The site on this target, an ArsR/SmtB family transcription factor from Actinomycetes, posed a mixed chemical problem. Helical leucines, alanines and a valine offered a nonpolar surface, but arginines, glutamates and exposed backbone lay close by. A binder had to cover the former without leaving the latter short of polar partners. All structures and binding effects described here were computed, and none was tested experimentally.

Target sequence: MLGRARAGLLEALRSPATTTELARALGVTPSAVSQHLRVLREAGLAERERSGRHVVHGITALGTSLLA

Starting sequence of the 93-residue minibinder: SDLSEEDKRELEEIKRQLRELFPQKAEVFSAYIPRDPELVREIRLDLIQDTLDLYGFASGAKSREEKEEAKRKLEELKRKYEESKRRIKANAQ

A model of the two together, with the target as the first chain:
Amino acid sequence: MLGRARAGLLEALRSPATTTELARALGVTPSAVSQHLRVLREAGLAERERSGRHVVHGITALGTSLLA
Amino acid sequence: SDLSEEDKRELEEIKRQLRELFPQKAEVFSAYIPRDPELVREIRLDLIQDTLDLYGFASGAKSREEKEEAKRKLEELKRKYEESKRRIKANAQ
Repeated sequence: MLGRARAGLLEALRSPATTTELARALGVTPSAVSQHLRVLREAGLAERERSGRHVVHGITALGTSLLA
Repeated sequence: SDLSEEDKRELEEIKRQLRELFPQKAEVFSAYIPRDPELVREIRLDLIQDTLDLYGFASGAKSREEKEEAKRKLEELKRKYEESKRRIKANAQ
């Protein structure tokens, strides 16, 4: 891992994705992704939405502004 | 957890201050056209990562010692943020 797991995950969230998709894209476990996502959500930088059987994660407006 | 109620309030205040840094960072990050965009991008990502790491640390703190460490880390992060602002401004067009 490159040492910027949470910041890298924030960048990946510009494209809405499931935990499994994010884990695959970042080359890490789904458990590690879930832990990072909790921090991002609590900090107001990520959000989640249940879409049928799946939870989809995305970036918030505040999160987007940090990457501009 | 061996946190007092006051310790818990201090940890929540630390998290509040960290959340407030994100809008401030966004303003600084957008204020300048960088001469070296890749360098400025690395500075921004380091700050975002450090801020989120401290948020996670504070959220998981279970002892007074961890709370005191979170306080020390917050002051270090504030100093790093001020230095990073200077570096971004110095890299401005």

The binder faced the target with its first two helices. Each variant was made from, and compared with, the best design so far, termed the working design. Replacements always refer to binder residues.

## Variant 1

Phe22 to Trp was paired with Gln49 to Leu. Phe22, in helix 1, had packed against target Ala43, Leu45, Leu62 and Leu66; Gln49, in helix 2, had hydrogen-bonded to the backbone of target Arg6 and Ala7. The variant was predicted to bind far less tightly than the working design. Trp22 kept the same partners, but leucine could not supply those hydrogen bonds, a plausible cause. Salt bridges from binder Arg41 to target Glu11 and binder Glu42 to target Arg4 also disappeared.

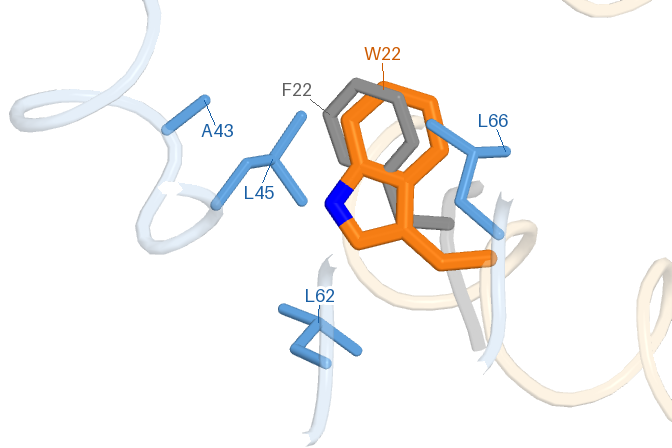
Phe22 to Trp beside target Ala43, Leu45, Leu62 and Leu66, with the old side chain gray, the new one orange and target residues blue. Here and below, any dashes link polar atoms that lie close in one sampled model; the text counts only contacts that most of the models share.

## Variant 2

Arg19 to Met altered a helix 1 contact with target Ala43, while Gln49 to Trp altered the backbone-binding amide. This form was expected to grip the target much less tightly. No reliable complex emerged; the bulky indole may have been unable to approach the target backbone as glutamine had.

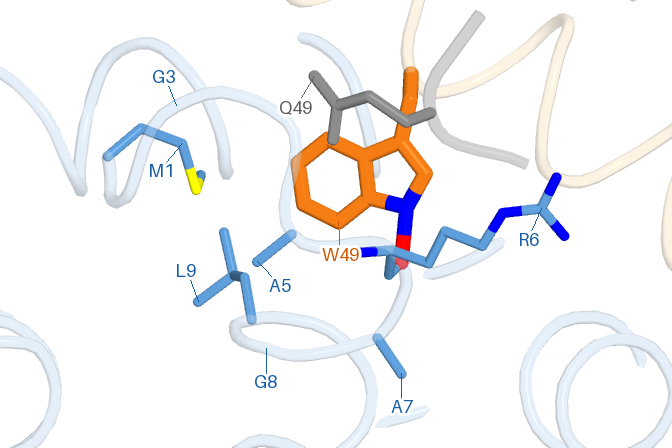
Gln49 to Trp near target Gly3, Ala5, Arg6 and Ala7.

## Variant 3

Leu45 to Gln and Tyr55 to Val both lay in helix 2. The leucine had rested on target Arg4 and Glu11; the tyrosine had covered target Val39, Glu42 and Ala43 and hydrogen-bonded to that glutamate's backbone. The pair produced much weaker predicted binding. The binder shifted, Gln45 met target Met1 instead, and Val55 lost Val39 and the hydrogen bond. Reduced nonpolar coverage may have loosened the helix.

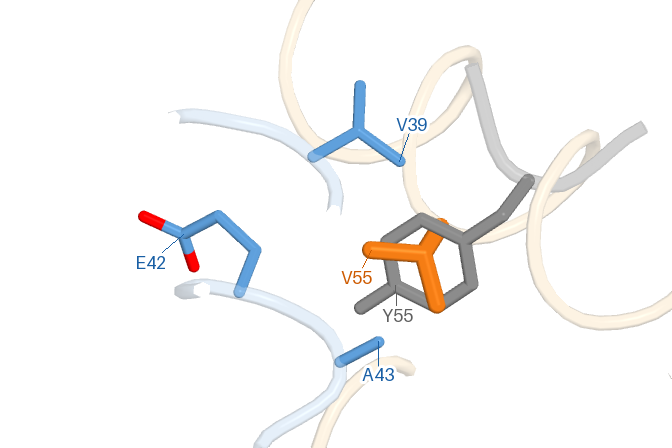
Tyr55 to Val beside target Val39, Glu42 and Ala43.

## Variant 4

Asp46 to Asn accompanied Leu52 to Tyr, both in helix 2. Asp46 had formed a salt bridge with target Arg4, and Leu52 had sat among target Arg6, Leu40 and Leu45. The modeled complex was far weaker than the working design's. Its arrangement was uncertain, but crowding by tyrosine and loss of the charge pair were both possible causes.

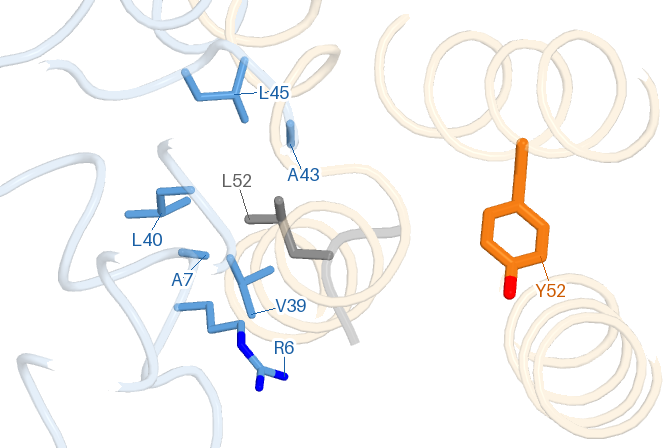
Leu52 to Tyr, overlaid on the earlier design's pose, near target Arg6, Val39, Leu40 and Leu45.

## Variant 5

Pro23 to Asn changed a helix 1 residue touching target Leu62, and Ile33 to Arg changed a loop residue with no steady target contact. This form was predicted to grip more tightly and became the working design. Asn23 only grazed Leu62, Arg33 stayed clear of the target, and binder Phe22 and Arg44 lost contacts with target Leu62 and Leu67, respectively. The contacts did not explain the gain.

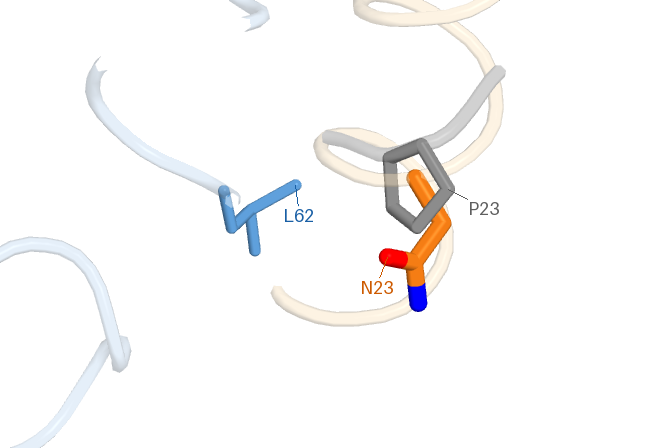
Pro23 to Asn beside target Leu62.

## Variant 6

Ala26 to Leu, Leu45 to Glu and Leu52 to Val were combined. Ala26, in helix 1, had brushed target Leu62, Ser65 and Leu66; binder Leu45 had lain against target Arg4 and Glu11, and Leu52 against target Arg6, Leu40 and Leu45. The result was a large loss of computed affinity. No dependable pose was found. Valine may have reached too little of the nonpolar surface, although either other replacement could have contributed.

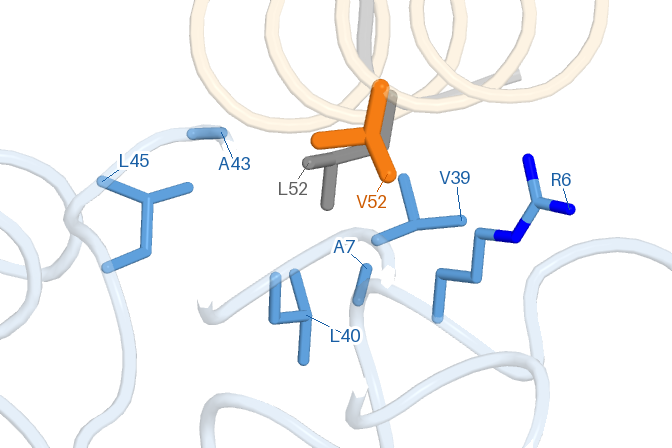
Leu52 to Val near target Arg6, Val39, Leu40 and Leu45.

## Variant 7

Asn23 to Pro reversed an earlier replacement at the edge of target Leu62, and Arg44 to Ile removed a helix 2 hydrogen bond to the backbone of target Ala68. The variant was predicted to bind far less tightly. It could not be placed with confidence. Since the starting design had docked with proline, the lost arginine was the likelier cause.

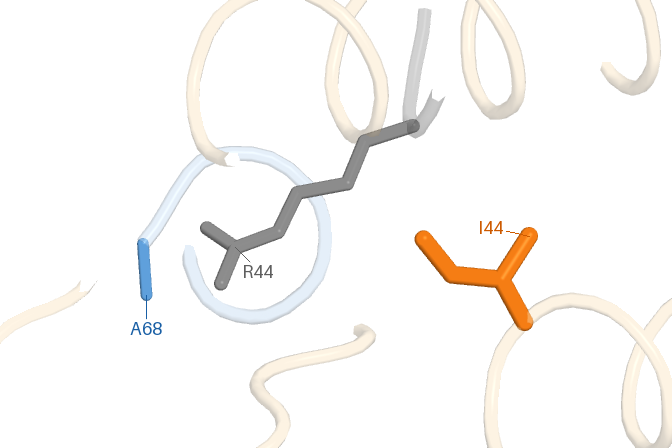
Arg44 to Ile, overlaid on the earlier design's pose, near target Ala68.

## Variant 8

Leu45 to Glu was joined by Asp46 to Trp. The leucine had packed against target Arg4 and Glu11, while the aspartate now only skimmed Arg4. The modeled grip was much looser. Neither new residue held a steady contact, and binder Arg41 lost its salt bridge to target Glu11. A carboxylate probably substituted poorly for a leucine lying beside that glutamate.

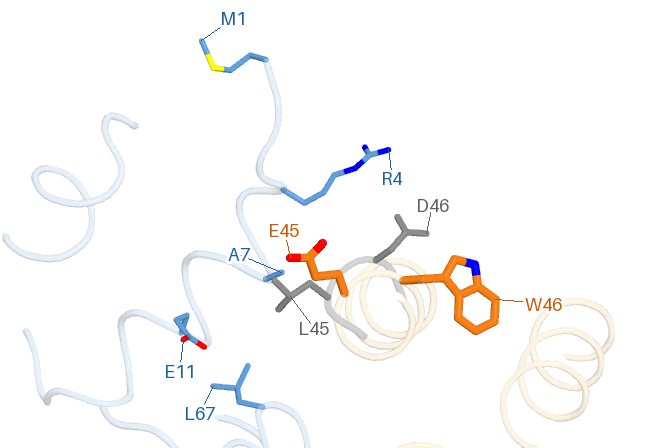
Leu45 to Glu and Asp46 to Trp near target Arg4, Ala7 and Glu11.

## Variant 9

Phe22 to Val and Phe29 to Leu exchanged two helix 1 rings. Both had touched target Leu66, and Phe22 also target Ala43 and Leu45. Together they gave much weaker predicted binding. Val22 reached only target Leu62 and Leu66, and Leu29 made no lasting contact, suggesting that the smaller side chains left this patch underfilled.

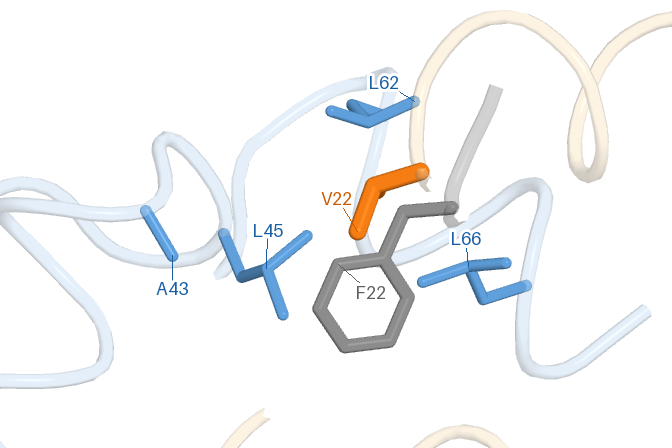
Phe22 to Val beside target Ala43, Leu45, Leu62 and Leu66.

## Variant 10

Leu45 to Phe and Leu52 to Glu replaced the leucines that lay on target Arg4 and Glu11 and on target Arg6, Leu40 and Leu45, respectively. The complex was expected to be far less tight. The prediction yielded no trustworthy pose. Burying a charge against the target's leucines would probably have been costly, even with its Arg6 nearby.

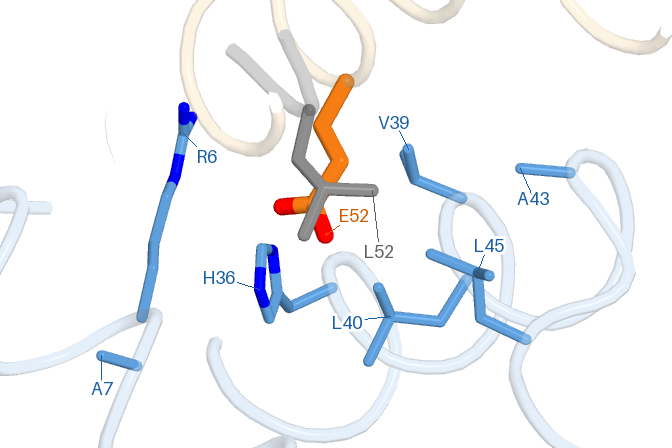
Leu52 to Glu near target Arg6, Val39, Leu40 and Leu45.

## Variant 11

Phe29 to Leu, at a contact with target Leu66, was combined with Asp53 to Asn, at a helix 2 salt bridge with target Arg6. This form was predicted to grip less tightly. Asn53 retained a hydrogen bond to Arg6, whereas Leu29 again fell out of contact, making the missing ring a reasonable suspect.

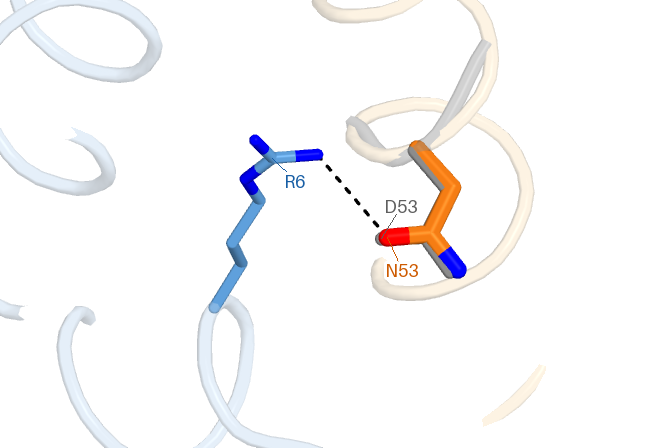
Asp53 to Asn beside target Arg6.

## Variant 12

Arg19 to Phe accompanied Phe22 to Met. Arg19 had lightly touched target Glu42 and Ala43, and Phe22 had covered target Ala43, Leu45 and Leu66. Computed affinity fell sharply. Phe19 found target Leu62, but Met22 kept only Leu66, which binder Phe29 no longer reached. The new ring apparently could not compensate for the old one.

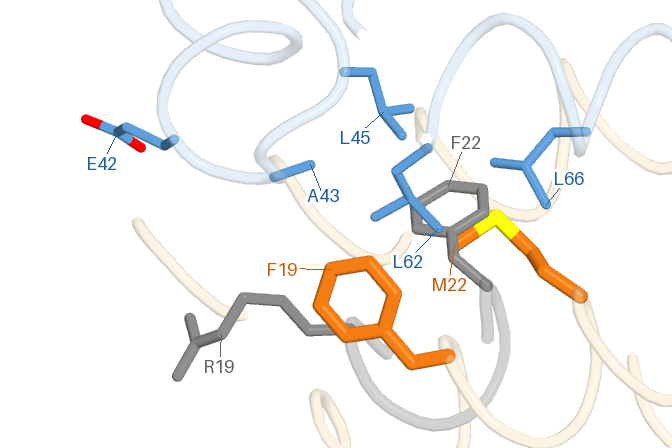
Phe22 to Met and Arg19 to Phe near target Glu42, Ala43, Leu45, Leu62 and Leu66.

## Variant 13

Gln49 to Glu, Asp53 to Asn and Gly56 to Asp ran along one face of helix 2. Gln49 had bound the backbone of target Arg6 and Ala7, Asp53 had paired with Arg6, and Gly56 had scarcely touched Arg6 and target Val39. The variant was predicted to bind more tightly and became the working design. Glu49 kept the backbone bonds and added packing on Arg6, Asn53 hydrogen-bonded to that arginine, and Asp56 formed a salt bridge with it while contacting Val39. Fuller enclosure of Arg6 probably helped, though no single replacement could be credited.

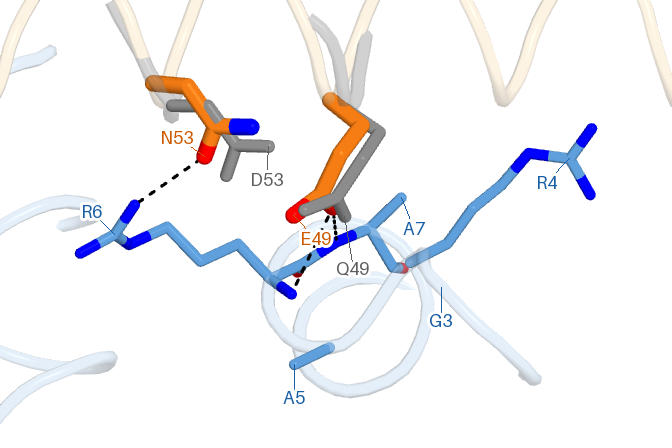
Gln49 to Glu and Asp53 to Asn beside target Arg4, Ala5, Arg6 and Ala7.

## Variant 14

Arg41 to Ser removed the helix 2 partner of target Glu11, and Leu52 to Ile reshaped the side chain among target Arg6, Leu40 and Leu45. The modeled grip was far weaker. Ile52 kept those neighbors and added target Leu66, but Ser41 made no steady contact, and several helix 1 contacts vanished. The lost salt bridge or the altered branching may have been responsible.

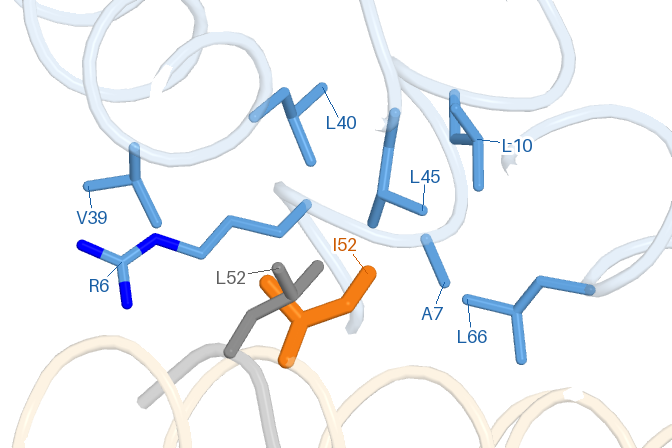
Leu52 to Ile among target Arg6, Leu40, Leu45 and Leu66.

## Variant 15

Phe22 to Leu was paired with Glu49 to Gln. Phe22 had rested on target Leu45 and Leu66, and Glu49 had bound the backbone of target Arg6 and Ala7. The pair produced weaker predicted binding. All those contacts survived, and Gln49 added a backbone bond to target Ala5. The contacts therefore offered no explanation, although a smaller nonpolar surface or the lost charge might have mattered.

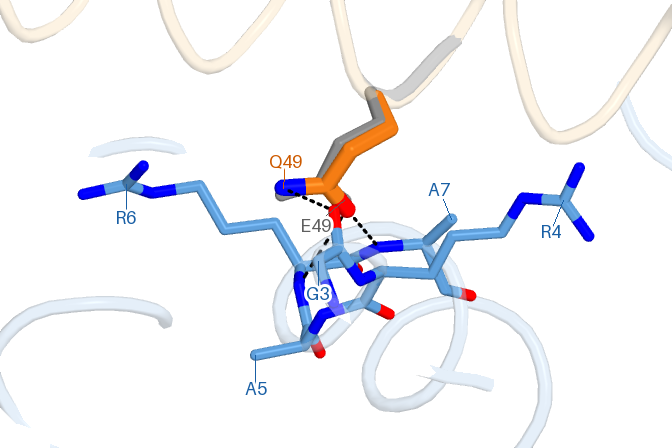
Glu49 to Gln beside target Arg4, Ala5, Arg6 and Ala7.

## Variant 16

Glu42 to Met and Leu52 to Gln were made in helix 2. Binder Glu42 had held target Arg4 by a salt bridge and a backbone hydrogen bond, and Leu52 had packed against target Arg6, Leu40 and Leu45. The variant was expected to bind far less tightly. No convincing complex formed, consistent with losing a charge pair while placing an amide against nonpolar residues.

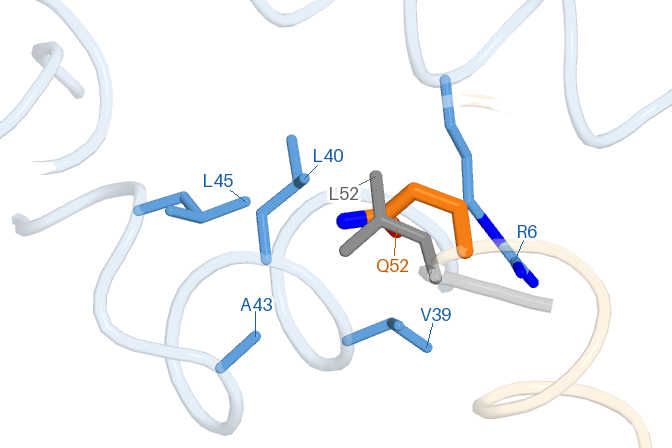
Leu52 to Gln near target Arg6, Val39, Leu40 and Leu45.

## Variant 17

Phe29 to Leu altered the contact with target Leu66, while Glu49 to Asp shortened the acid lying on target Arg4 and Arg6. This form was predicted to grip much less tightly. Asp49 preserved the backbone bonds but no longer packed against Arg6, and Leu29 again missed the target. Insufficient reach at both positions was a plausible reason.

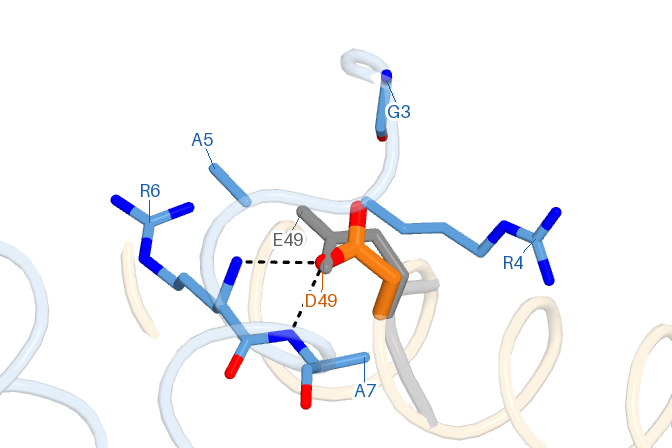
Glu49 to Asp beside target Arg4, Arg6 and Ala7.

## Variant 18

Phe22 to Leu was combined with Asn53 to Asp. Phe22 had touched target Leu45 and Leu66, and Asn53 had hydrogen-bonded to target Arg6. The outcome was weaker computed binding. Asp53 and binder Glu49 both formed salt bridges with Arg6, but Leu22 lost Leu66. The extra charge pairing apparently did not make up for the smaller side chain.

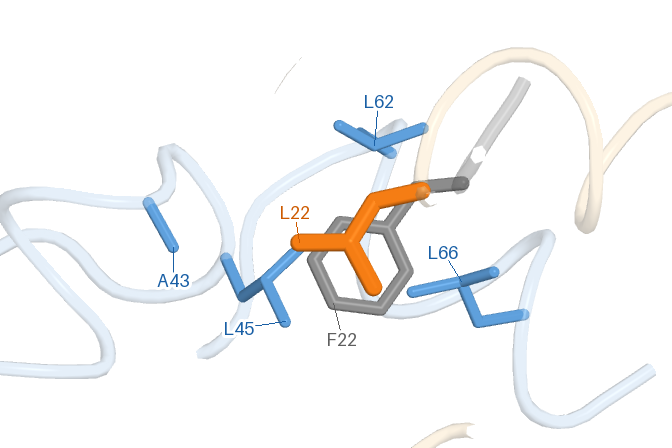
Phe22 to Leu beside target Ala43, Leu45, Leu62 and Leu66.

## Variant 19

Lys25 to Met, in helix 1, accompanied Tyr55 to Leu. Lys25 had only brushed target Leu66; Tyr55 had packed against target Glu42 and Ala43 and bonded to that glutamate's backbone. The variant was predicted to bind more tightly and became the working design. Met25 settled on Leu66, Leu55 kept the packing without the hydrogen bond, and binder Ser59 gained a hydrogen bond to target Glu42. Better nonpolar coverage of Leu66 may have helped, though the two effects were not separated.

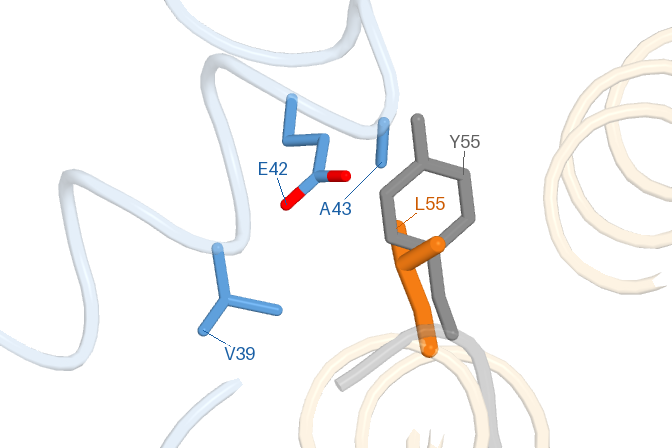
Tyr55 to Leu beside target Val39, Glu42 and Ala43.

## What the predictions favored

Variant 19 was the best design overall, with a confidently modeled interface and far stronger predicted binding than the starting design. It carried Pro23 to Asn, Lys25 to Met, Ile33 to Arg, Gln49 to Glu, Asp53 to Asn, Tyr55 to Leu and Gly56 to Asp.

Final sequence: SDLSEEDKRELEEIKRQLRELFNQMAEVFSAYRPRDPELVREIRLDLIEDTLNLLDFASGAKSREEKEEAKRKLEELKRKYEESKRRIKANAQ

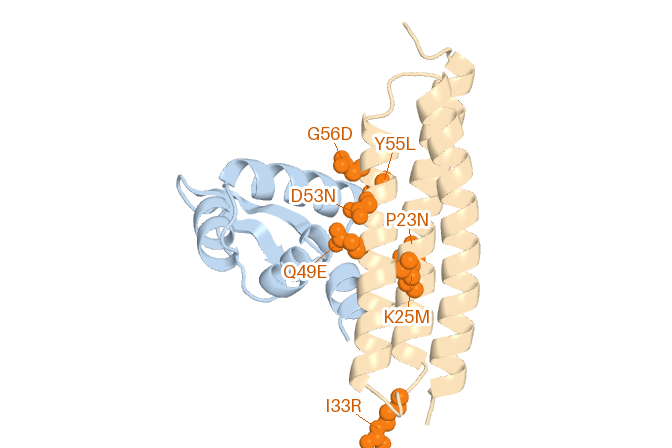
The final complex, with the target pale blue, the binder pale orange and side chains that differ from the start shown as orange spheres.

Because replacements were always made together, preferences at individual positions remained inferences. On helix 1, the predictions favored large nonpolar side chains around target Leu66: Phe22, Met25 and Phe29. On helix 2, they favored leucine at binder position 45 against target Arg4 and Glu11, at 52 against target Arg6, Val39 and Leu40, and at 55 against target Glu42 and Ala43.

The favored polar arrangement placed binder Glu49 on the backbone of target Arg6 and Ala7, with Asn53 and Asp56 around the Arg6 side chain. Binder Arg41 paired with target Glu11, binder Glu42 with target Arg4, and binder Arg44 with the backbone of target Ala68, while binder Lys15 and Ser59 engaged target Glu42.

The predictions argued against smaller side chains at binder positions 22 and 29, nonpolar or shortened ones at 49, and removal of the charges at 41, 42 and 44. Above all, they disfavored disturbing binder Leu45 and Leu52, since every variant that replaced either had far weaker predicted binding.